# Side-chain swaps in a minibinder against a bacterial L,D-TPase catalytic domain-containing protein

Target sequence: MYFIIVSVGKQELYLVRDAKVVHEYPVSTSKFGTGNKEGSNKTPLGLHRIVSKIGKNAKRGEIFKARRRIGKIAHSAGKAKEDLITTRILRLQGLERGVNKGTGIDSFARHIYIHGTPQEHLVGKPASHGCIRMKNSDIKALFEQVPRGTFVLITRM

Starting binder sequence: MNPVELLMFQFYKIFKAAGNEEGIELYEEAISKDLSLEEQAEFLKEAYKFFDEQERREEEEERR

Here is the predicted structure of the unmutated complex.
């Protein structure tokens, strides 16, 4: 049985199976810090679950817009203004009413994902606008291992 | 606190707030027995059951 812990303080994601950390992946969370308020661009805290897995069979670096493949590969990790989503998407739903679930603070309504990024050189440092960004090979590996419904705890520690 | 203990403690706080006595009892028993794999699995099954039932109830209320 799998679960995921995202440490904002360490900028790491831990994949846990059978009470053991089986994989450690660097991540990039919000450069604006942690917070649950809609429009804050901060990474939400607390308990979530994966409710959608999007992008099975997408190519490495393939771009998504509005959770749909657009048939283009992100080749540049330059100073693009867009926070591009690539490779795979794990969509999160908050499980804590009044914290990350409910009007104005709802992680699902805020479109909080774990996803790939063409800016792989920034992974390991806060650089997103709320989502949890991973290297493309890492999100592909994670996506293949975890089922829908997997718990995800996002913590400052 | 190791990752498993952190996760289980987060669920425990949620169970206490919701009055889920089965979840509270499972947590308290698990920590008294050094968190065996069987006890962790049993606790996590209760957590999945709890949130699946909440989602079902919310869907029923939206249809009314």
């Amino acid at each position: 049985m799998y679960f995921i812990i995202v440490s904002v303080g360490k900028q790491e994601l831990y994949l846990v199976r059978d009470a053991k950390v089986v994989h450690e992946y660097p991540v990039s969370t919000s450069k604006f810090g942690t917070g649950n308020k809609e429009g804050s661009n901060k990474t939400p805290l607390g308990l979530h679950r994966i409710v959608s897995k999007i992008g099975k069979n997408a190519k490495r670096g393939e771009i998504f817009k509005a959770r749909r493949r657009i048939g283009k590969i992100a080749h540049s990790a330059g100073k693009a203004k867009e926070d591009l989503i690539t490779t795979r998407i794990l969509r999160l739903q908050g499980l804590e009413r009044g914290v990350n679930k409910g009007t104005g603070i709802d992680s699902f309504a805020r479109h909080i994902y774990i996803h790939g990024t063409p800016q792989e050189h920034l992974v390991g440092k806060p650089a997103s606008h709320g989502c949890i960004r991973m290297k493309n090979s890492d999100i592909k590996a994670l996506f293949e291992q975890v089922p829908r419904g997997t718990f995800v705890l996002i913590t400052r520690m | 606190m190791n990752p498993v203990e952190l996760l289980m403690f987060q669920f425990y706080k949620i169970f206490k707030a919701a009055g889920n006595e089965e979840g509270i009892e499972l947590y308290e028993e698990a920590i008294s027995k050094d968190l065996s794999l069987e006890e962790q699995a049993e606790f996590l099954k209760e957590a999945y059951k709890f949130f699946d039932e909440q989602e079902r109830r919310e869907e029923e209320e939206e249809r009314r």

All structures and effects on binding were computed by prediction rather than measured.

## The charged end of helix 3 and the hydrophobic centre

Predicted binding after Glu58Asp was about unchanged. The shorter acid, late in binder helix 3, kept the salt bridges to target Arg97 and Lys101. The starting design remained the template.

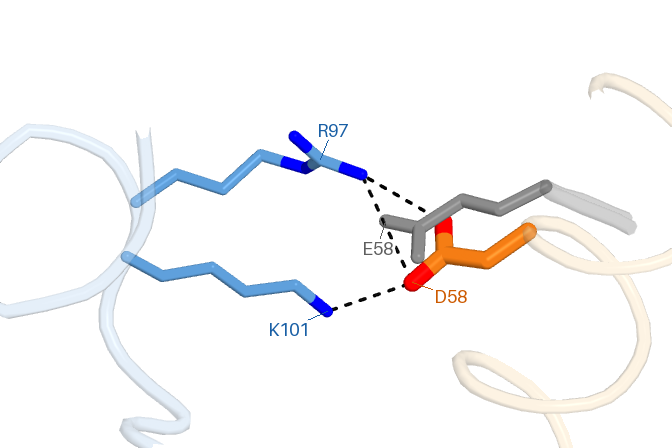
Glu58Asp beside target Arg97 and Lys101, with the old side chain gray, the new one orange and target residues blue. The close-ups each come from a single predicted structure, whose polar contacts are dashed; the discussion ignores those that don't recur across predictions.

For Leu7Gln with Phe51Trp, predicted binding went sharply downward, and no reliable complex emerged. Leu7, in helix 1, had rested on target Phe3 and Leu153, and Phe51, in helix 3, on target Leu47, Leu95 and Phe151. A polar amide or a larger ring could each have disturbed this hydrophobic packing.

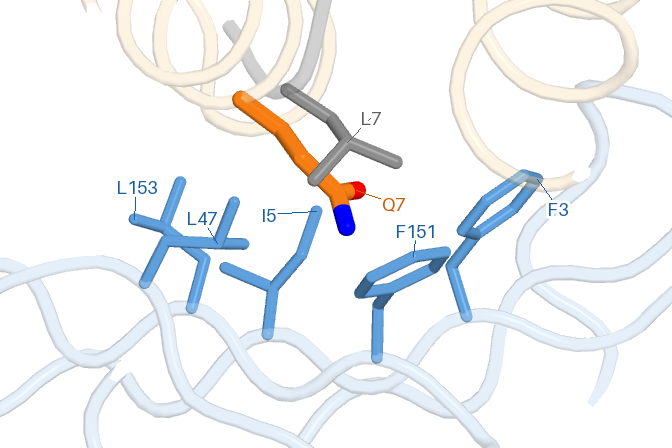
Leu7Gln with target Phe3, Ile5, Leu47, Phe151 and Leu153.

Leu44Ala with Asp52Lys, both in helix 3, gave a worse predicted binder. Position 44 traded target Phe3 for Met1, and position 52 lost its salt bridge to target Arg49. Lysine would be expected to repel that arginine, although the smaller alanine may also have contributed.

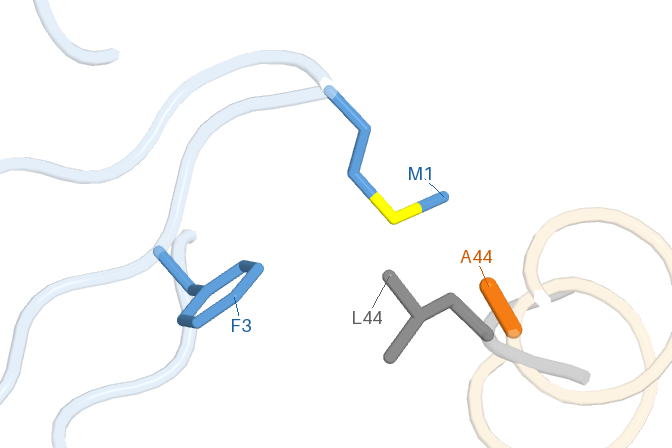
Leu44Ala with target Met1 and Phe3.

When Gln10Leu was put into helix 1, predicted affinity held roughly level. Glutamine had hydrogen-bonded to target Glu96 and touched Leu153, whereas leucine lay against Phe3, Ile5 and Leu153. The binder shifted, and its Phe11 left target Leu47 and Phe151, so gains and losses may have balanced. The template was unchanged.

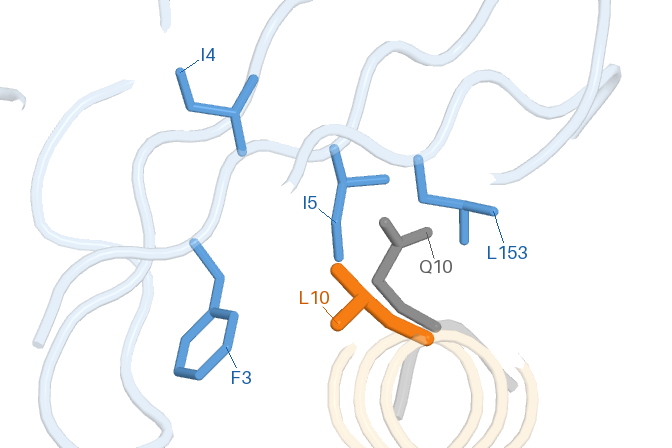
Gln10Leu with target Phe3, Ile4, Ile5 and Leu153, the old binder overlaid on the new pose.

The Leu44Lys and Ala47Glu mutant was predicted to lose much of its affinity and had no dependable placement. Leu44 had covered target Phe3, and Ala47 had grazed Phe151. Both swaps brought charge to aromatic surface, where shedding water is probably costly.

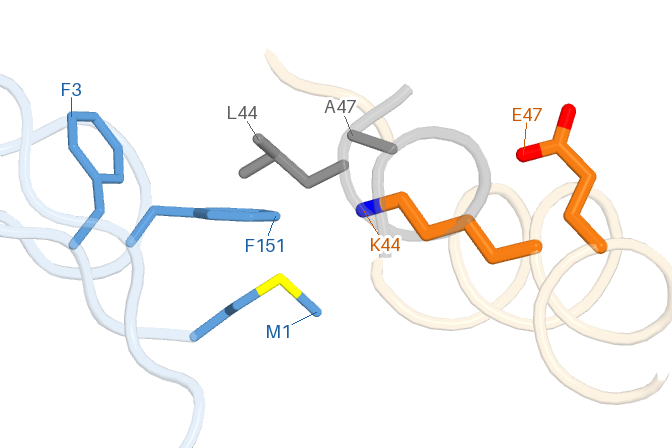
Leu44Lys and Ala47Glu overlaid on the earlier pose, with target Met1, Phe3 and Phe151.

Modelled binding after Leu6Thr with Phe11Glu was greatly reduced, again without a credible complex. In helix 1, Leu6 had brushed target Leu153, Thr155 and Met157, while Phe11 had leaned on Leu47 and Phe151. An acid facing those last two residues was a plausible cause, but it was not tested alone.

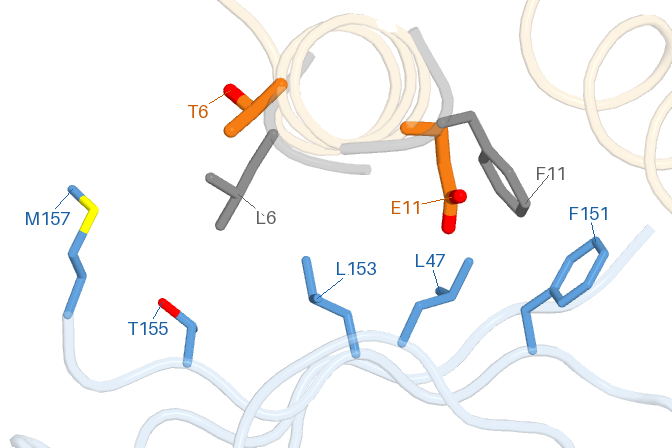
Phe11Glu and Leu6Thr overlaid on the earlier pose, with target Leu47, Phe151, Leu153, Thr155 and Met157.

## The Ala19 loop and the strands facing helix 1

With Gln40Arg, predicted binding moved upward, and this mutant became the template. Glutamine, in helix 3, had packed against Ala19 in a target loop, which arginine only skimmed. The contacts did not explain the gain.

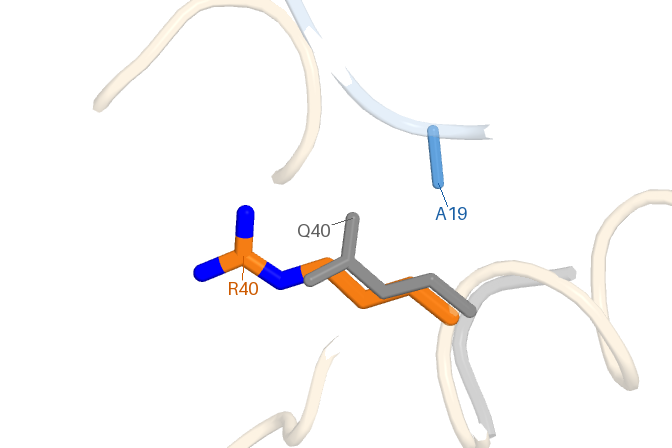
Gln40Arg near target Ala19, the old binder overlaid on the new pose.

Leu7Phe produced a far worse predicted binder. The ring kept leucine's contacts with target Phe3, Ile5 and Leu153 and added Phe151. However, binder Pro3, Phe11 and Leu44 lost target Val21, Phe3 and Ala19, respectively, suggesting that the extra bulk unsettled the surrounding fit.

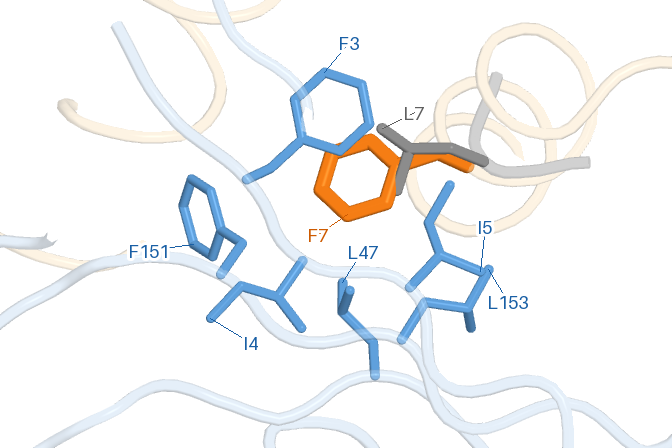
Leu7Phe with target Phe3, Ile4, Ile5, Leu47, Phe151 and Leu153.

When Leu7Thr and Gln10Glu were introduced together, computed affinity fell steeply. Threonine reached the same three target residues as leucine, but offered less nonpolar surface. Glutamate lost the hydrogen bond to target Glu96 and brought like charge near it. Either swap could have been responsible.

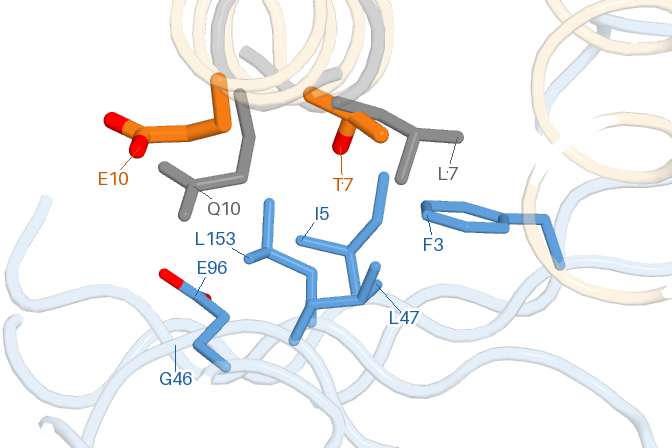
Leu7Thr and Gln10Glu with target Phe3, Ile5, Gly46, Leu47, Glu96 and Leu153.

The mutant carrying Phe11Met and Ala41Trp was predicted to lose affinity. Of phenylalanine's target partners, Phe3, Leu47 and Phe151, methionine kept only Leu47. In helix 3, tryptophan reached target Met1 and Asp18, where alanine had merely grazed Ala19. The added contacts brought no net benefit, and the two effects could not be separated.

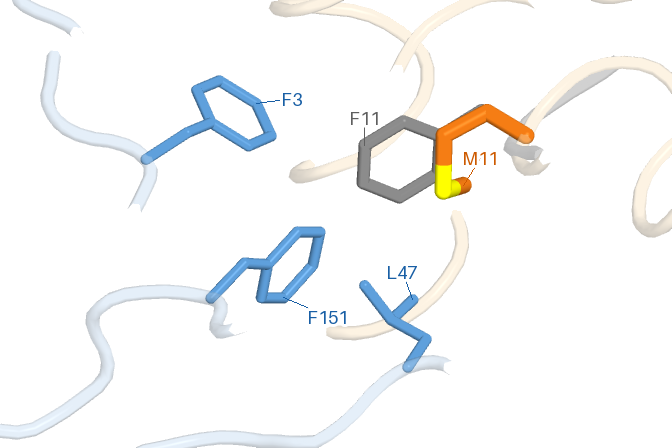
Phe11Met with target Phe3, Leu47 and Phe151.

Predicted binding after Pro3Phe was reduced. Proline, at the start of helix 1, had sat on target Tyr14 and Val21. The ring left Val21 and spread across Ile5, Ser7, Lys10, Tyr14, Thr155 and Met157. Proline's compact shape and suitability for starting a helix may have mattered more than reach.

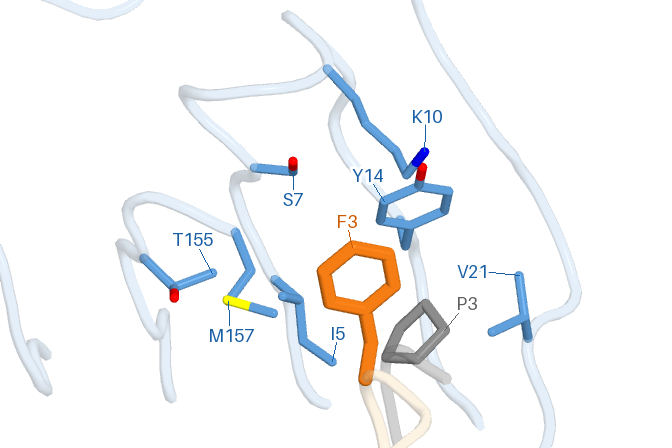
Pro3Phe with target Ile5, Ser7, Lys10, Tyr14, Val21, Thr155 and Met157.

For Pro3Ile with Glu55Tyr, the predicted direction was downward. Isoleucine kept target Tyr14 but exchanged Val21 for Ile5. In helix 3, tyrosine gave up glutamate's salt bridge to target Arg49, and binder Glu58 also lost its bridge to Arg97. Altered packing and weaker charge pairing were both possible causes.

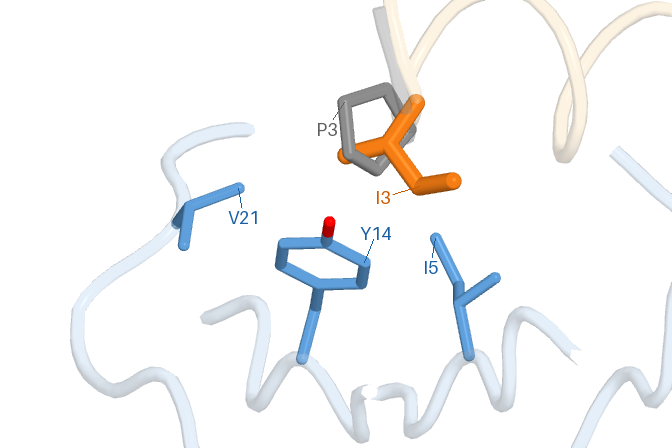
Pro3Ile with target Ile5, Tyr14 and Val21.

Arg40Leu yielded a much worse predicted binder. Leucine sat more firmly on target Ala19, but binder Pro3 lost target Tyr14 and Val21, and binder Val4 lost Val16. Closer packing at this loop may have come at the expense of helix 1.

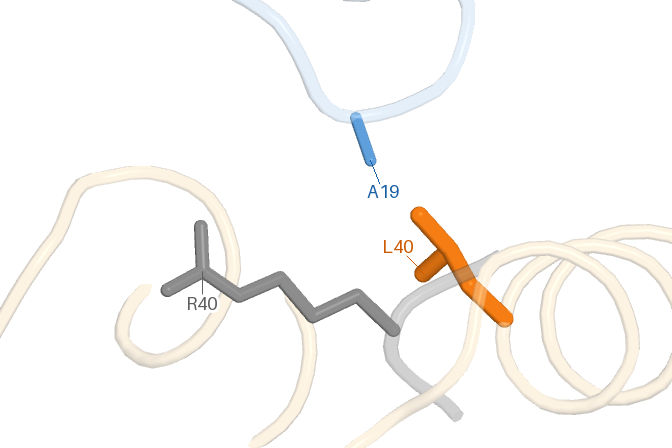
Arg40Leu beside target Ala19.

When Pro3Val and Leu44Phe were combined, modelled affinity fell. Valine touched target Ile5 and Tyr14 but, like the other replacements for proline, missed Val21. Phe44 kept target Phe3 and lost Ala19, while binder Leu7 lost Ile5. Neither swap could be blamed individually.

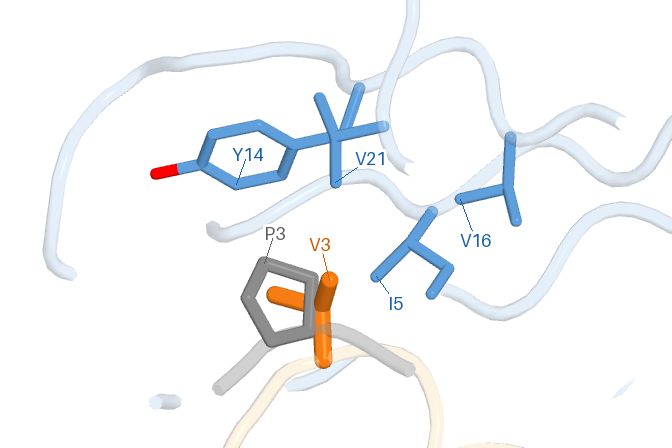
Pro3Val with target Ile5, Tyr14, Val16 and Val21.

## The Phe151 patch and the margins of the interface

The Phe11Ala and Glu58Thr mutant was predicted to gain affinity and became the template. Alanine gave up target Phe3, Leu47 and Phe151, and threonine lost the salt bridges to Arg97 and Lys101. Meanwhile, binder Pro3 gained target Ile5, Leu7 gained Val16, and Ala41 gained Asp18. Removing bulk may have let the helices settle differently, although neither swap was isolated.

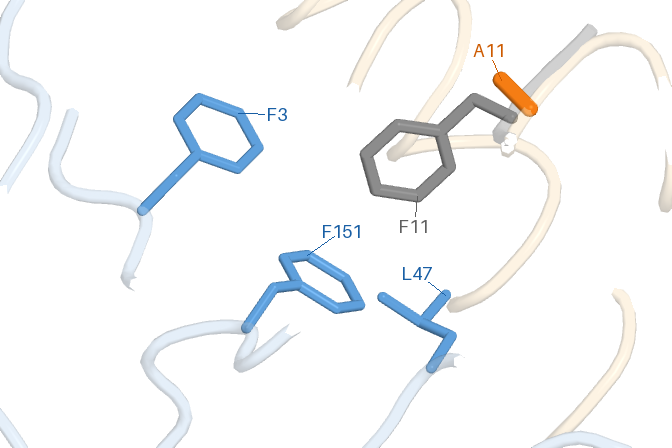
Phe11Ala with target Phe3, Leu47 and Phe151.

Computed binding after Leu37Lys was greatly reduced. Leucine, early in helix 3, had lain against target Ala19 and Lys20, whereas lysine made no lasting contact. The three contacts just gained by binder Pro3, Leu7 and Ala41 also disappeared. Lost hydrophobic packing and repulsion from target Lys20 were plausible reasons.

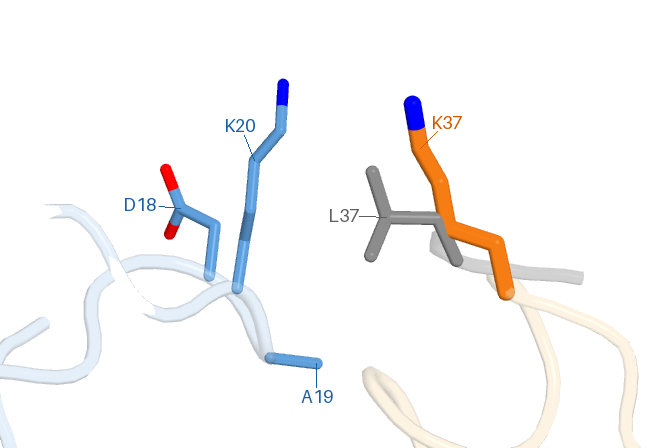
Leu37Lys with target Asp18, Ala19 and Lys20.

With Asn2Thr and Arg40Gln, predicted binding moved upward, and both swaps were kept. Neither residue at position 2, in the loop before helix 1, held on to the target, and the restored glutamine only skimmed target Ala19, as arginine had. Binder Gln10 gained target Leu47, Phe51 traded Leu47 for Leu95, and Ile14 lost Leu47 and Glu96. These shifts offered no clear explanation. Because arginine had earlier outperformed glutamine, the gain may have depended on Thr2 or on the altered template.

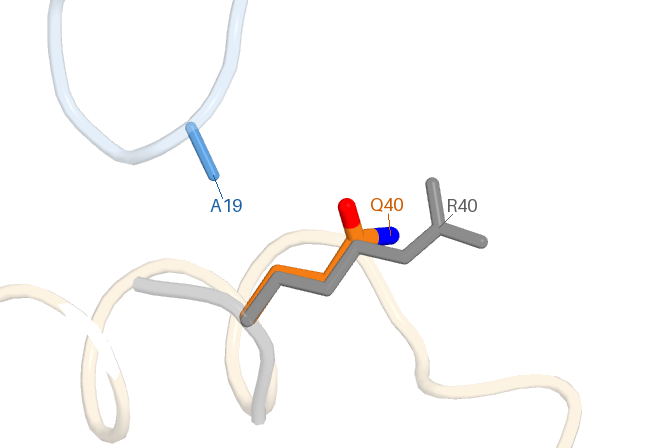
Arg40Gln beside target Ala19.

## The interface as a whole

This last mutant was the best design overall, with a confidently modelled interface and far better predicted binding than the start. It differed from the start by Asn2Thr, Phe11Ala and Glu58Thr.

Final binder sequence: MTPVELLMFQAYKIFKAAGNEEGIELYEEAISKDLSLEEQAEFLKEAYKFFDEQERRTEEEERR

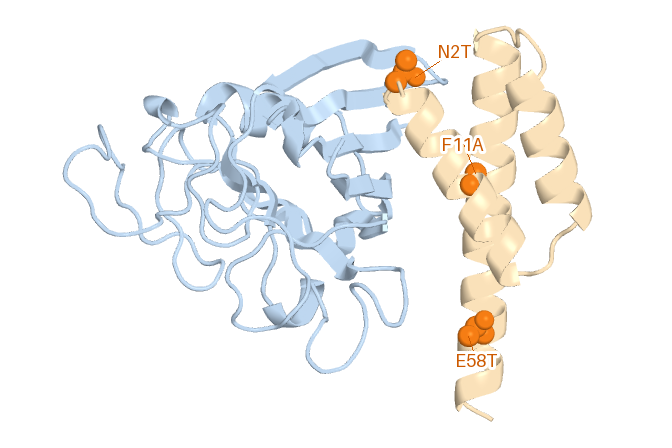
The final complex, with the target pale blue, the binder pale orange and side chains differing from the start as orange spheres.

The predictions favored well-fitted nonpolar side chains over the target's strands. Binder Leu7 covered target Phe3, Ile5, Val16 and Leu153, and every mutant replacing it fared far worse. Pro3 suited target Ile5, Tyr14 and Val21. In helix 3, Leu44, Tyr48 and Phe51 together covered target Phe3, Ala19, Leu47, Leu95 and Phe151. Position 11 needed no large side chain, at least alongside Thr58.

At the margins, the predictions favored leucine over lysine at position 37 and a long polar residue over leucine at 40. Gln10 hydrogen-bonded to target Glu96, although leucine did about as well. Acidic Asp52 and Glu55 paired with target Arg49, Arg97 and Lys101, while an acid at 58 was dispensable. The predictions argued against charge on the hydrophobic centre, like charges near target Lys20, Arg49 or Glu96, and larger rings at positions 3 and 7, though several of these warnings rested on paired swaps.